Interviewer: The target is D,D-heptose 1,7-bisphosphate phosphatase from Verrucomicrobiota.

Target sequence: MKAAVFIDRDGILNTVQVVRGQPVSPRSVAEYQPNLWALPILQRLRNSGLLLIATTNQPGVSQGIMFRRDVEWMHEKLGLALKLDDVFLCPHEEADGCNCRKPQPGLLKEAAHKWQIDLGQSFVVSQKWQDAESARHVGCTSLLLQSPWTGHSHHDFVMPDLAAAASKILQLTASHQLVEA

Starting minibinder: MRRLSRKNRRRFRELVRAGYDVHIDEDGRFYLKQGGKWVEVSLEDFELYVDQAYIVLLLDRRRRR

Designer: Every structure and binding outcome here is computed rather than measured.

Interviewer: The first trial changes binder leucine 48 to threonine. In helix 2, the leucine rests against the target's Leu39 and Gln43. What happens?

Designer: The modelled interaction gets weaker, so the starting design remains the baseline. Threonine keeps Leu39 but loses Gln43, probably because it is shorter and offers less nonpolar surface.

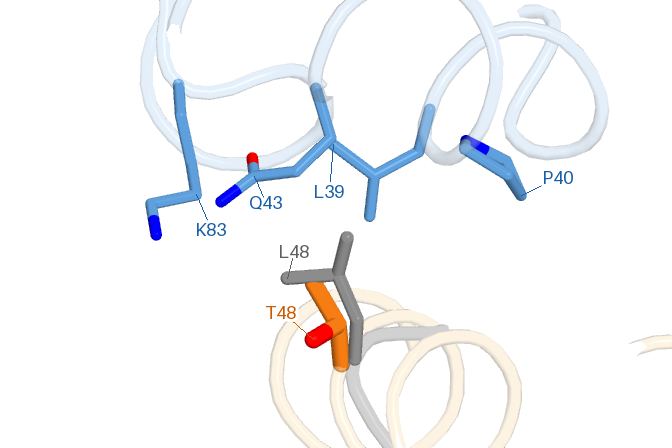
Leucine 48 to threonine, with the old side chain gray, the new one orange, and target Leu39, Pro40, Gln43 and Lys83 blue. In every panel, a dashed line is a polar contact in that particular model; the text counts only contacts that most of the models share.

Interviewer: What about leucine 59 to methionine? This helix 2 leucine touches target Trp73, Lys77 and Leu80.

Designer: That is predicted to boost binding, and it joins the baseline. Methionine contacts target Trp73, Glu76 and Lys77, while binder Ile55 picks up Leu80. The flexible, unbranched chain may fit along this target helix more easily.

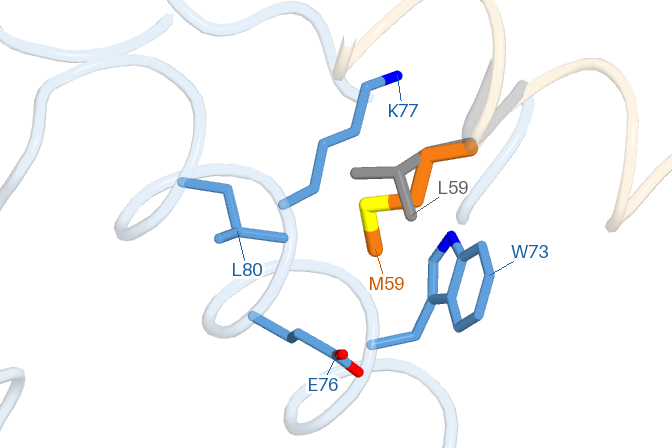
Leucine 59 to methionine, beside target Trp73, Glu76, Lys77 and Leu80.

Interviewer: Next come leucine 32 to aspartate, in strand 2, and leucine 48 to valine. Leu32 grazes target Pro40, while Leu48 meets Leu39 and Gln43.

Designer: Predicted binding is essentially unchanged, so neither is kept. Asp32 reaches target Trp37, Val48 touches Leu39 and Pro40, and helix 2 adds contacts elsewhere. Gains and losses may cancel.

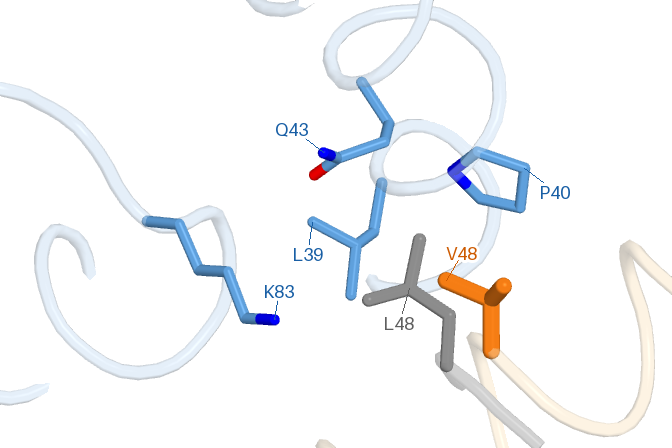
Leucine 48 to valine, with target Leu39, Pro40, Gln43 and Lys83.

Interviewer: And glycine 35 to proline, where a binder loop just brushes target Trp37?

Designer: The predicted effect is positive, and proline is carried forward. Its ring lies against Trp37, probably supplying nonpolar surface that glycine lacks while stiffening the loop.

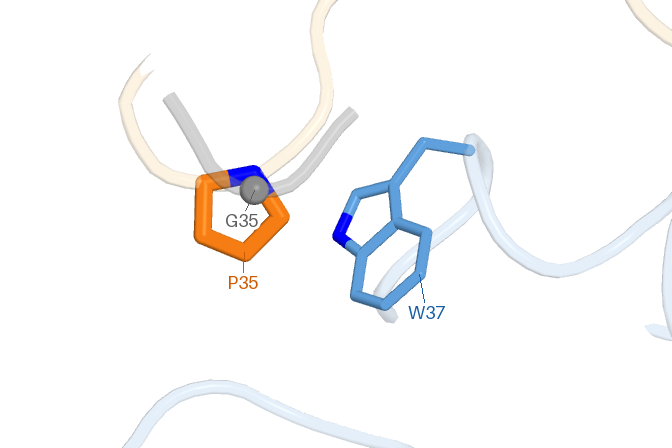
Glycine 35 to proline, next to target Trp37.

Interviewer: How does valine 56 to leucine fare? The valine, in helix 2, sits against target Lys77 and Ala81.

Designer: It is predicted to diminish binding, so valine stays. Leucine keeps both partners and adds target Leu36, so the contacts don't explain the decline. Perhaps the space suits a smaller side chain.

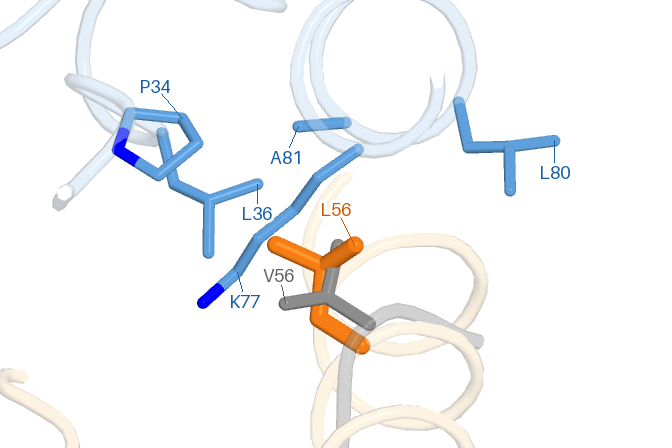
Valine 56 to leucine, among target Leu36, Lys77, Leu80 and Ala81.

Interviewer: Also in helix 2, take glutamine 52 to tryptophan. The glutamine touches target Leu39, Ala81 and Lys83 and hydrogen-bonds to the backbone of Leu80.

Designer: The modelled interaction gets much weaker, and the baseline stands. Tryptophan touches Leu39, Leu80 and Lys83 but lacks the hydrogen bond, a likely cost. Binder Lys37 gains a salt bridge to target Asp161, while binder Asp45 loses one to target Arg44.

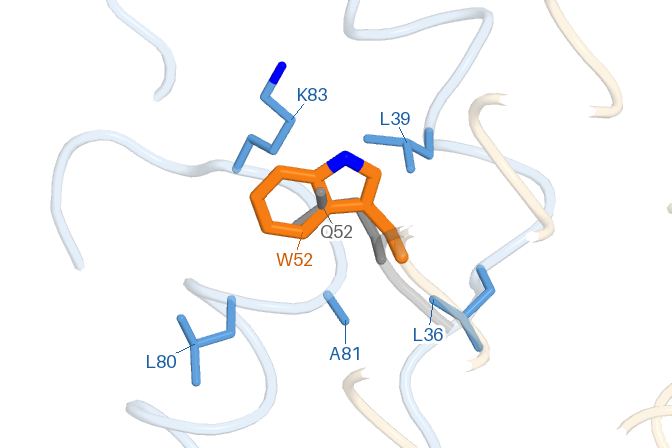
Glutamine 52 to tryptophan, with target Leu39, Leu80, Ala81 and Lys83.

Interviewer: What of aspartate 45 to glutamate with leucine 48 to tyrosine? Asp45, in helix 2, touches target Pro40 and pairs with Arg44, while Leu48 meets Leu39 and Gln43.

Designer: The predicted effect is strongly negative, and both are dropped. Glu45 has no stable target contact, though Tyr48 touches target Leu39 and Lys83 and hydrogen-bonds to Gln43 and Arg46. Those bonds apparently cannot offset the lost salt bridge and thinner packing along helix 2.

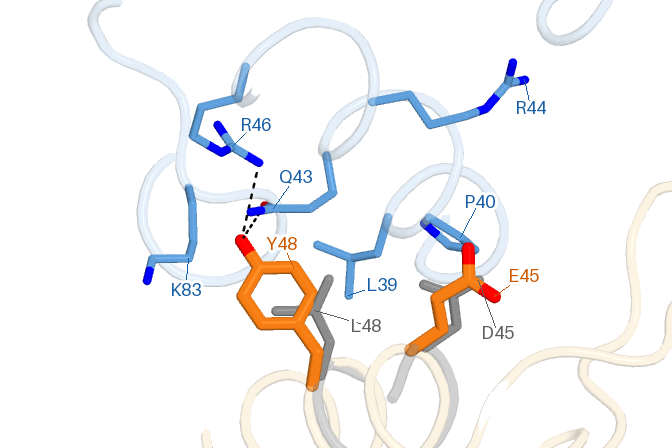
Aspartate 45 to glutamate and leucine 48 to tyrosine, near target Leu39, Gln43, Arg44 and Arg46.

Interviewer: Another trial pairs leucine 48 to alanine with aspartate 60 to threonine. Leu48 covers target Leu39 and Gln43, and Asp60, farther along the binder helix, forms a salt bridge with target Lys77.

Designer: Together they are predicted to diminish binding sharply, so neither stays. Alanine hardly reaches Leu39, threonine makes only a hydrogen bond to Lys77, and contacts with target Trp37, Pro40 and Arg44 are lost elsewhere. Reduced packing and lost charge pairing could both contribute.

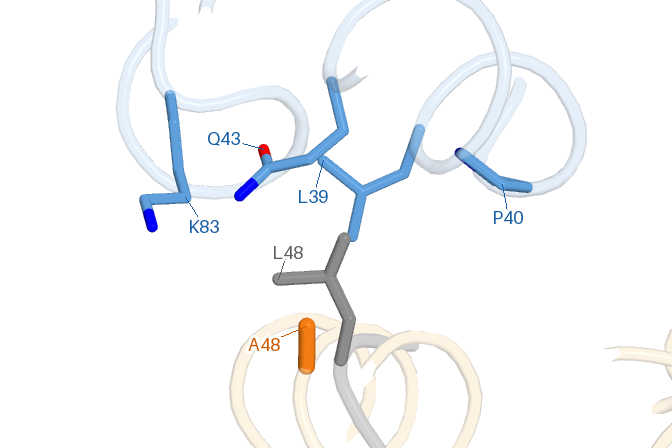
Leucine 48 to alanine, facing target Leu39, Pro40, Gln43 and Lys83.

Interviewer: What does leucine 32 to tyrosine do? In this baseline, the leucine leans on target Pro40.

Designer: The modelled interaction gets weaker, so leucine remains. Tyrosine touches target Trp37 as well as Pro40, but binder Asp45 loses its bridge to target Arg44. The larger ring may shift how the binder sits.

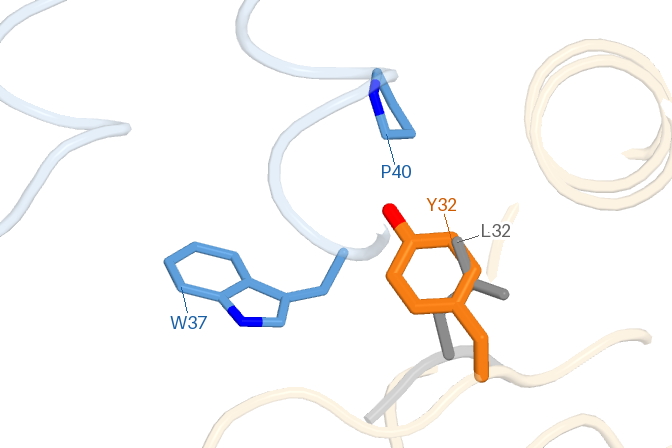
Leucine 32 to tyrosine, beside target Trp37 and Pro40.

Interviewer: And glutamine 52 to leucine? Again, the glutamine contacts target Leu39, Ala81 and Lys83 and bonds to the Leu80 backbone.

Designer: The predicted effect is heavily negative, and glutamine stays. Leucine preserves the packing but cannot make the hydrogen bond, and the bridge to target Arg44 disappears again. Both replacements suggest that glutamine's amide helps position the helix.

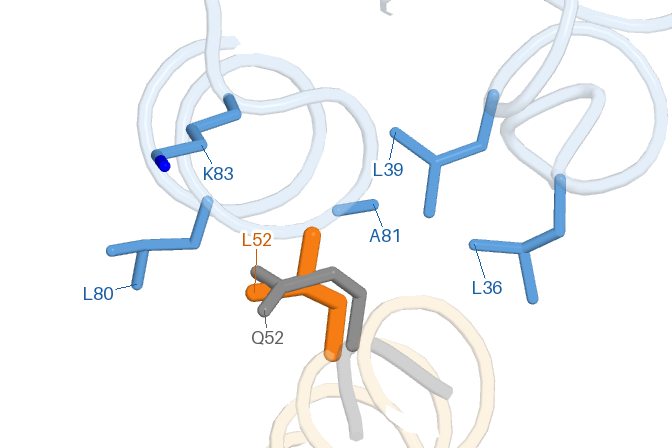
Glutamine 52 to leucine, among target Leu39, Leu80, Ala81 and Lys83.

Interviewer: How about proline 35 to aspartate, where the loop rests on target Trp37?

Designer: It is predicted to diminish binding and is discarded. Aspartate only skims Trp37, binder Leu32 leaves target Pro40, and the bridge to target Arg44 breaks. A charged group probably suits that aromatic surface less than proline's ring does.

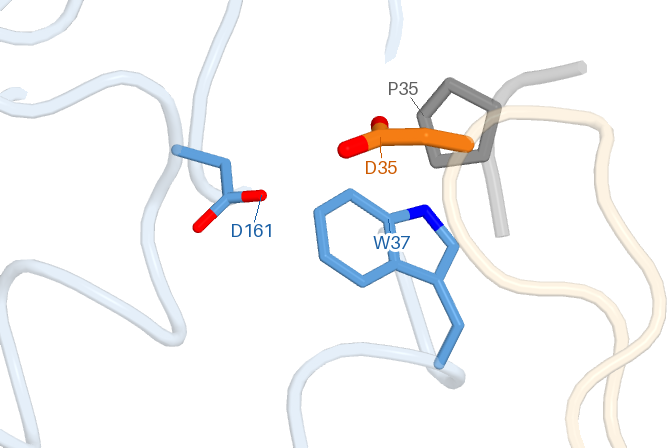
Proline 35 to aspartate, with target Trp37 and Asp161.

Interviewer: Next are valine 41 to isoleucine and isoleucine 55 to lysine. Val41, in a loop, has no lasting target contact, and Ile55, in helix 2, touches target Leu80.

Designer: The modelled interaction gets stronger, and both enter the baseline. Ile41 still has no lasting contact, while Lys55 keeps Leu80, plausibly through its hydrocarbon stem. Binder Val56 gains Leu80, and binder Gln52 loses target Ala81. These shifts don't clearly explain the gain, and neither mutation can be credited alone.

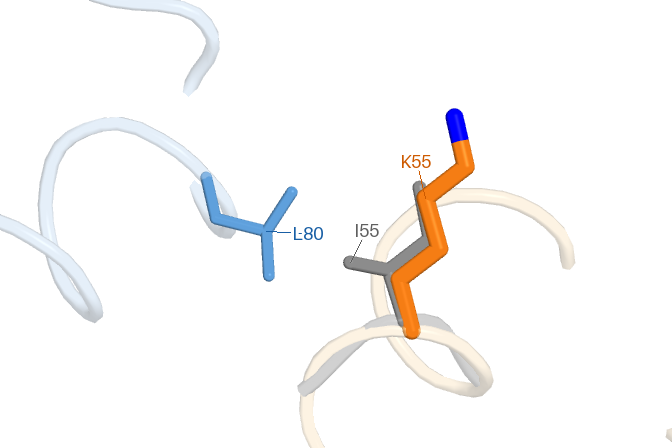
Isoleucine 55 to lysine, next to target Leu80.

Interviewer: What about alanine 53 to leucine with aspartate 60 to tryptophan, both in helix 2? Ala53 touches target Leu36, and Asp60 pairs with target Lys77.

Designer: They are predicted to diminish binding greatly, so the baseline holds. Leu53 keeps Leu36, while Trp60 trades the salt bridge for target Trp73. Binder Tyr49 gains contacts as binder Tyr20, Leu32 and Pro35 lose some, suggesting that the added bulk repositions the binder.

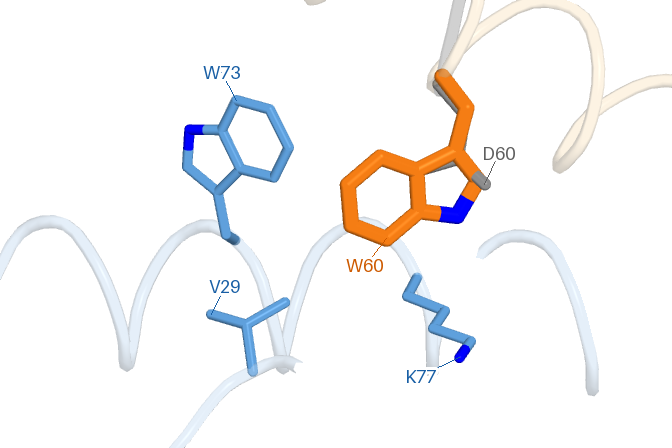
Aspartate 60 to tryptophan, with the old binder laid onto the new pose, near target Val29, Trp73 and Lys77.

Interviewer: And tyrosine 49 to valine? That helix 2 tyrosine lies against target Leu36.

Designer: The predicted effect is about neutral, and tyrosine is retained. Valine touches target Leu39 and Pro40 instead, and binder Gln52 regains target Ala81. One nonpolar patch seems to substitute for another.

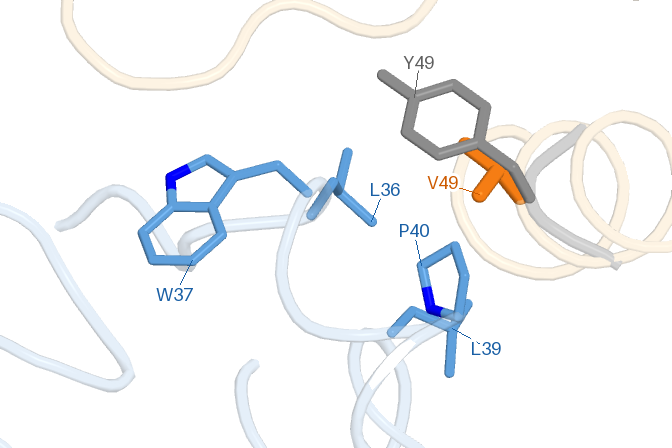
Tyrosine 49 to valine, with target Leu36, Trp37, Leu39 and Pro40.

Interviewer: Consider valine 56 to glutamine with methionine 59 to isoleucine. The valine touches target Lys77, Leu80 and Ala81, and the methionine spans Trp73, Glu76, Lys77 and Leu80.

Designer: The modelled interaction gets far weaker, and both are rejected. Gln56 swaps Leu80 for target Leu36, Ile59 holds no stable contact, and binder Ala53 and Lys55 lose their packing. Losing methionine's reach may matter, as may placing a larger, polar residue at 56.

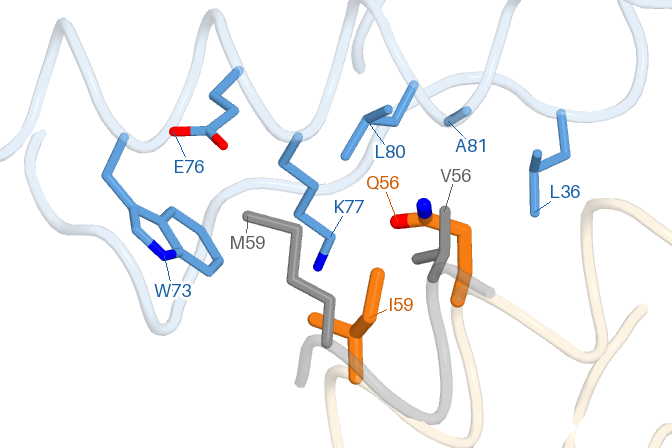
Valine 56 to glutamine and methionine 59 to isoleucine, near target Leu36, Trp73, Lys77 and Leu80.

Interviewer: What happens with leucine 48 to tyrosine alone, where the leucine meets target Leu39 and Gln43?

Designer: The predicted effect is strongly negative, so leucine stays. Tyrosine retains only Gln43, and binder Val56 loses target Leu80. The ring is probably too bulky for this site.

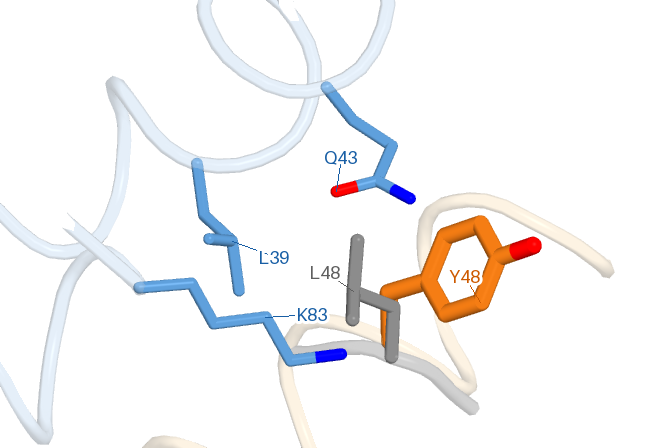
Leucine 48 to tyrosine, beside target Leu39, Gln43 and Lys83.

Interviewer: Which design comes out best overall?

Designer: The one carrying glycine 35 to proline, valine 41 to isoleucine, isoleucine 55 to lysine and leucine 59 to methionine. Its modelled interaction is far stronger than the starting design's, and its interface is confidently predicted.

Final sequence: MRRLSRKNRRRFRELVRAGYDVHIDEDGRFYLKQPGKWVEISLEDFELYVDQAYKVLLMDRRRRR

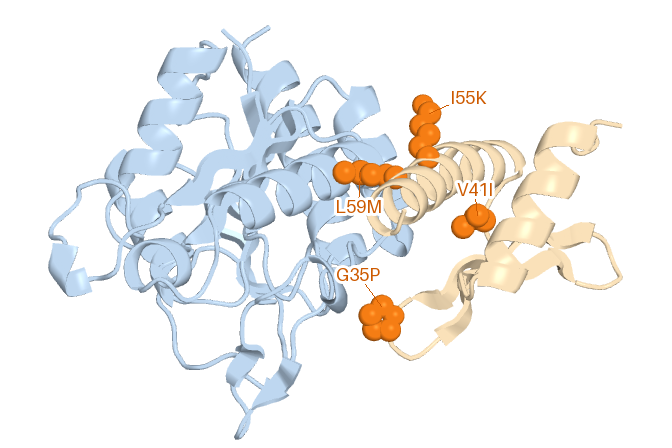
The final complex, with the target pale blue, the binder pale orange and side chains that differ from the start as orange spheres.

Interviewer: So what does this target want from a binder?

Designer: The predictions favor a helix fitted closely to the target's nonpolar Leu36, Leu39, Trp73 and Leu80. On the binder, that means a medium aliphatic residue at 48, glutamine at 52 for its backbone hydrogen bond, compact valine at 56 and flexible methionine at 59, plus a loop proline at 35 against target Trp37. Binder Asp45 and Asp60 pair with target Arg44 and Lys77 and look worth keeping, though each changes only alongside another mutation. Position 49 accepts tyrosine or valine.

The predictions disfavor aromatic bulk at 32, 48 or 52, threonine at 48, leucine at 52 or 56, and aspartate at 35. They favor preserving the packing, hydrogen bond and salt bridges over simply adding contacts with larger side chains.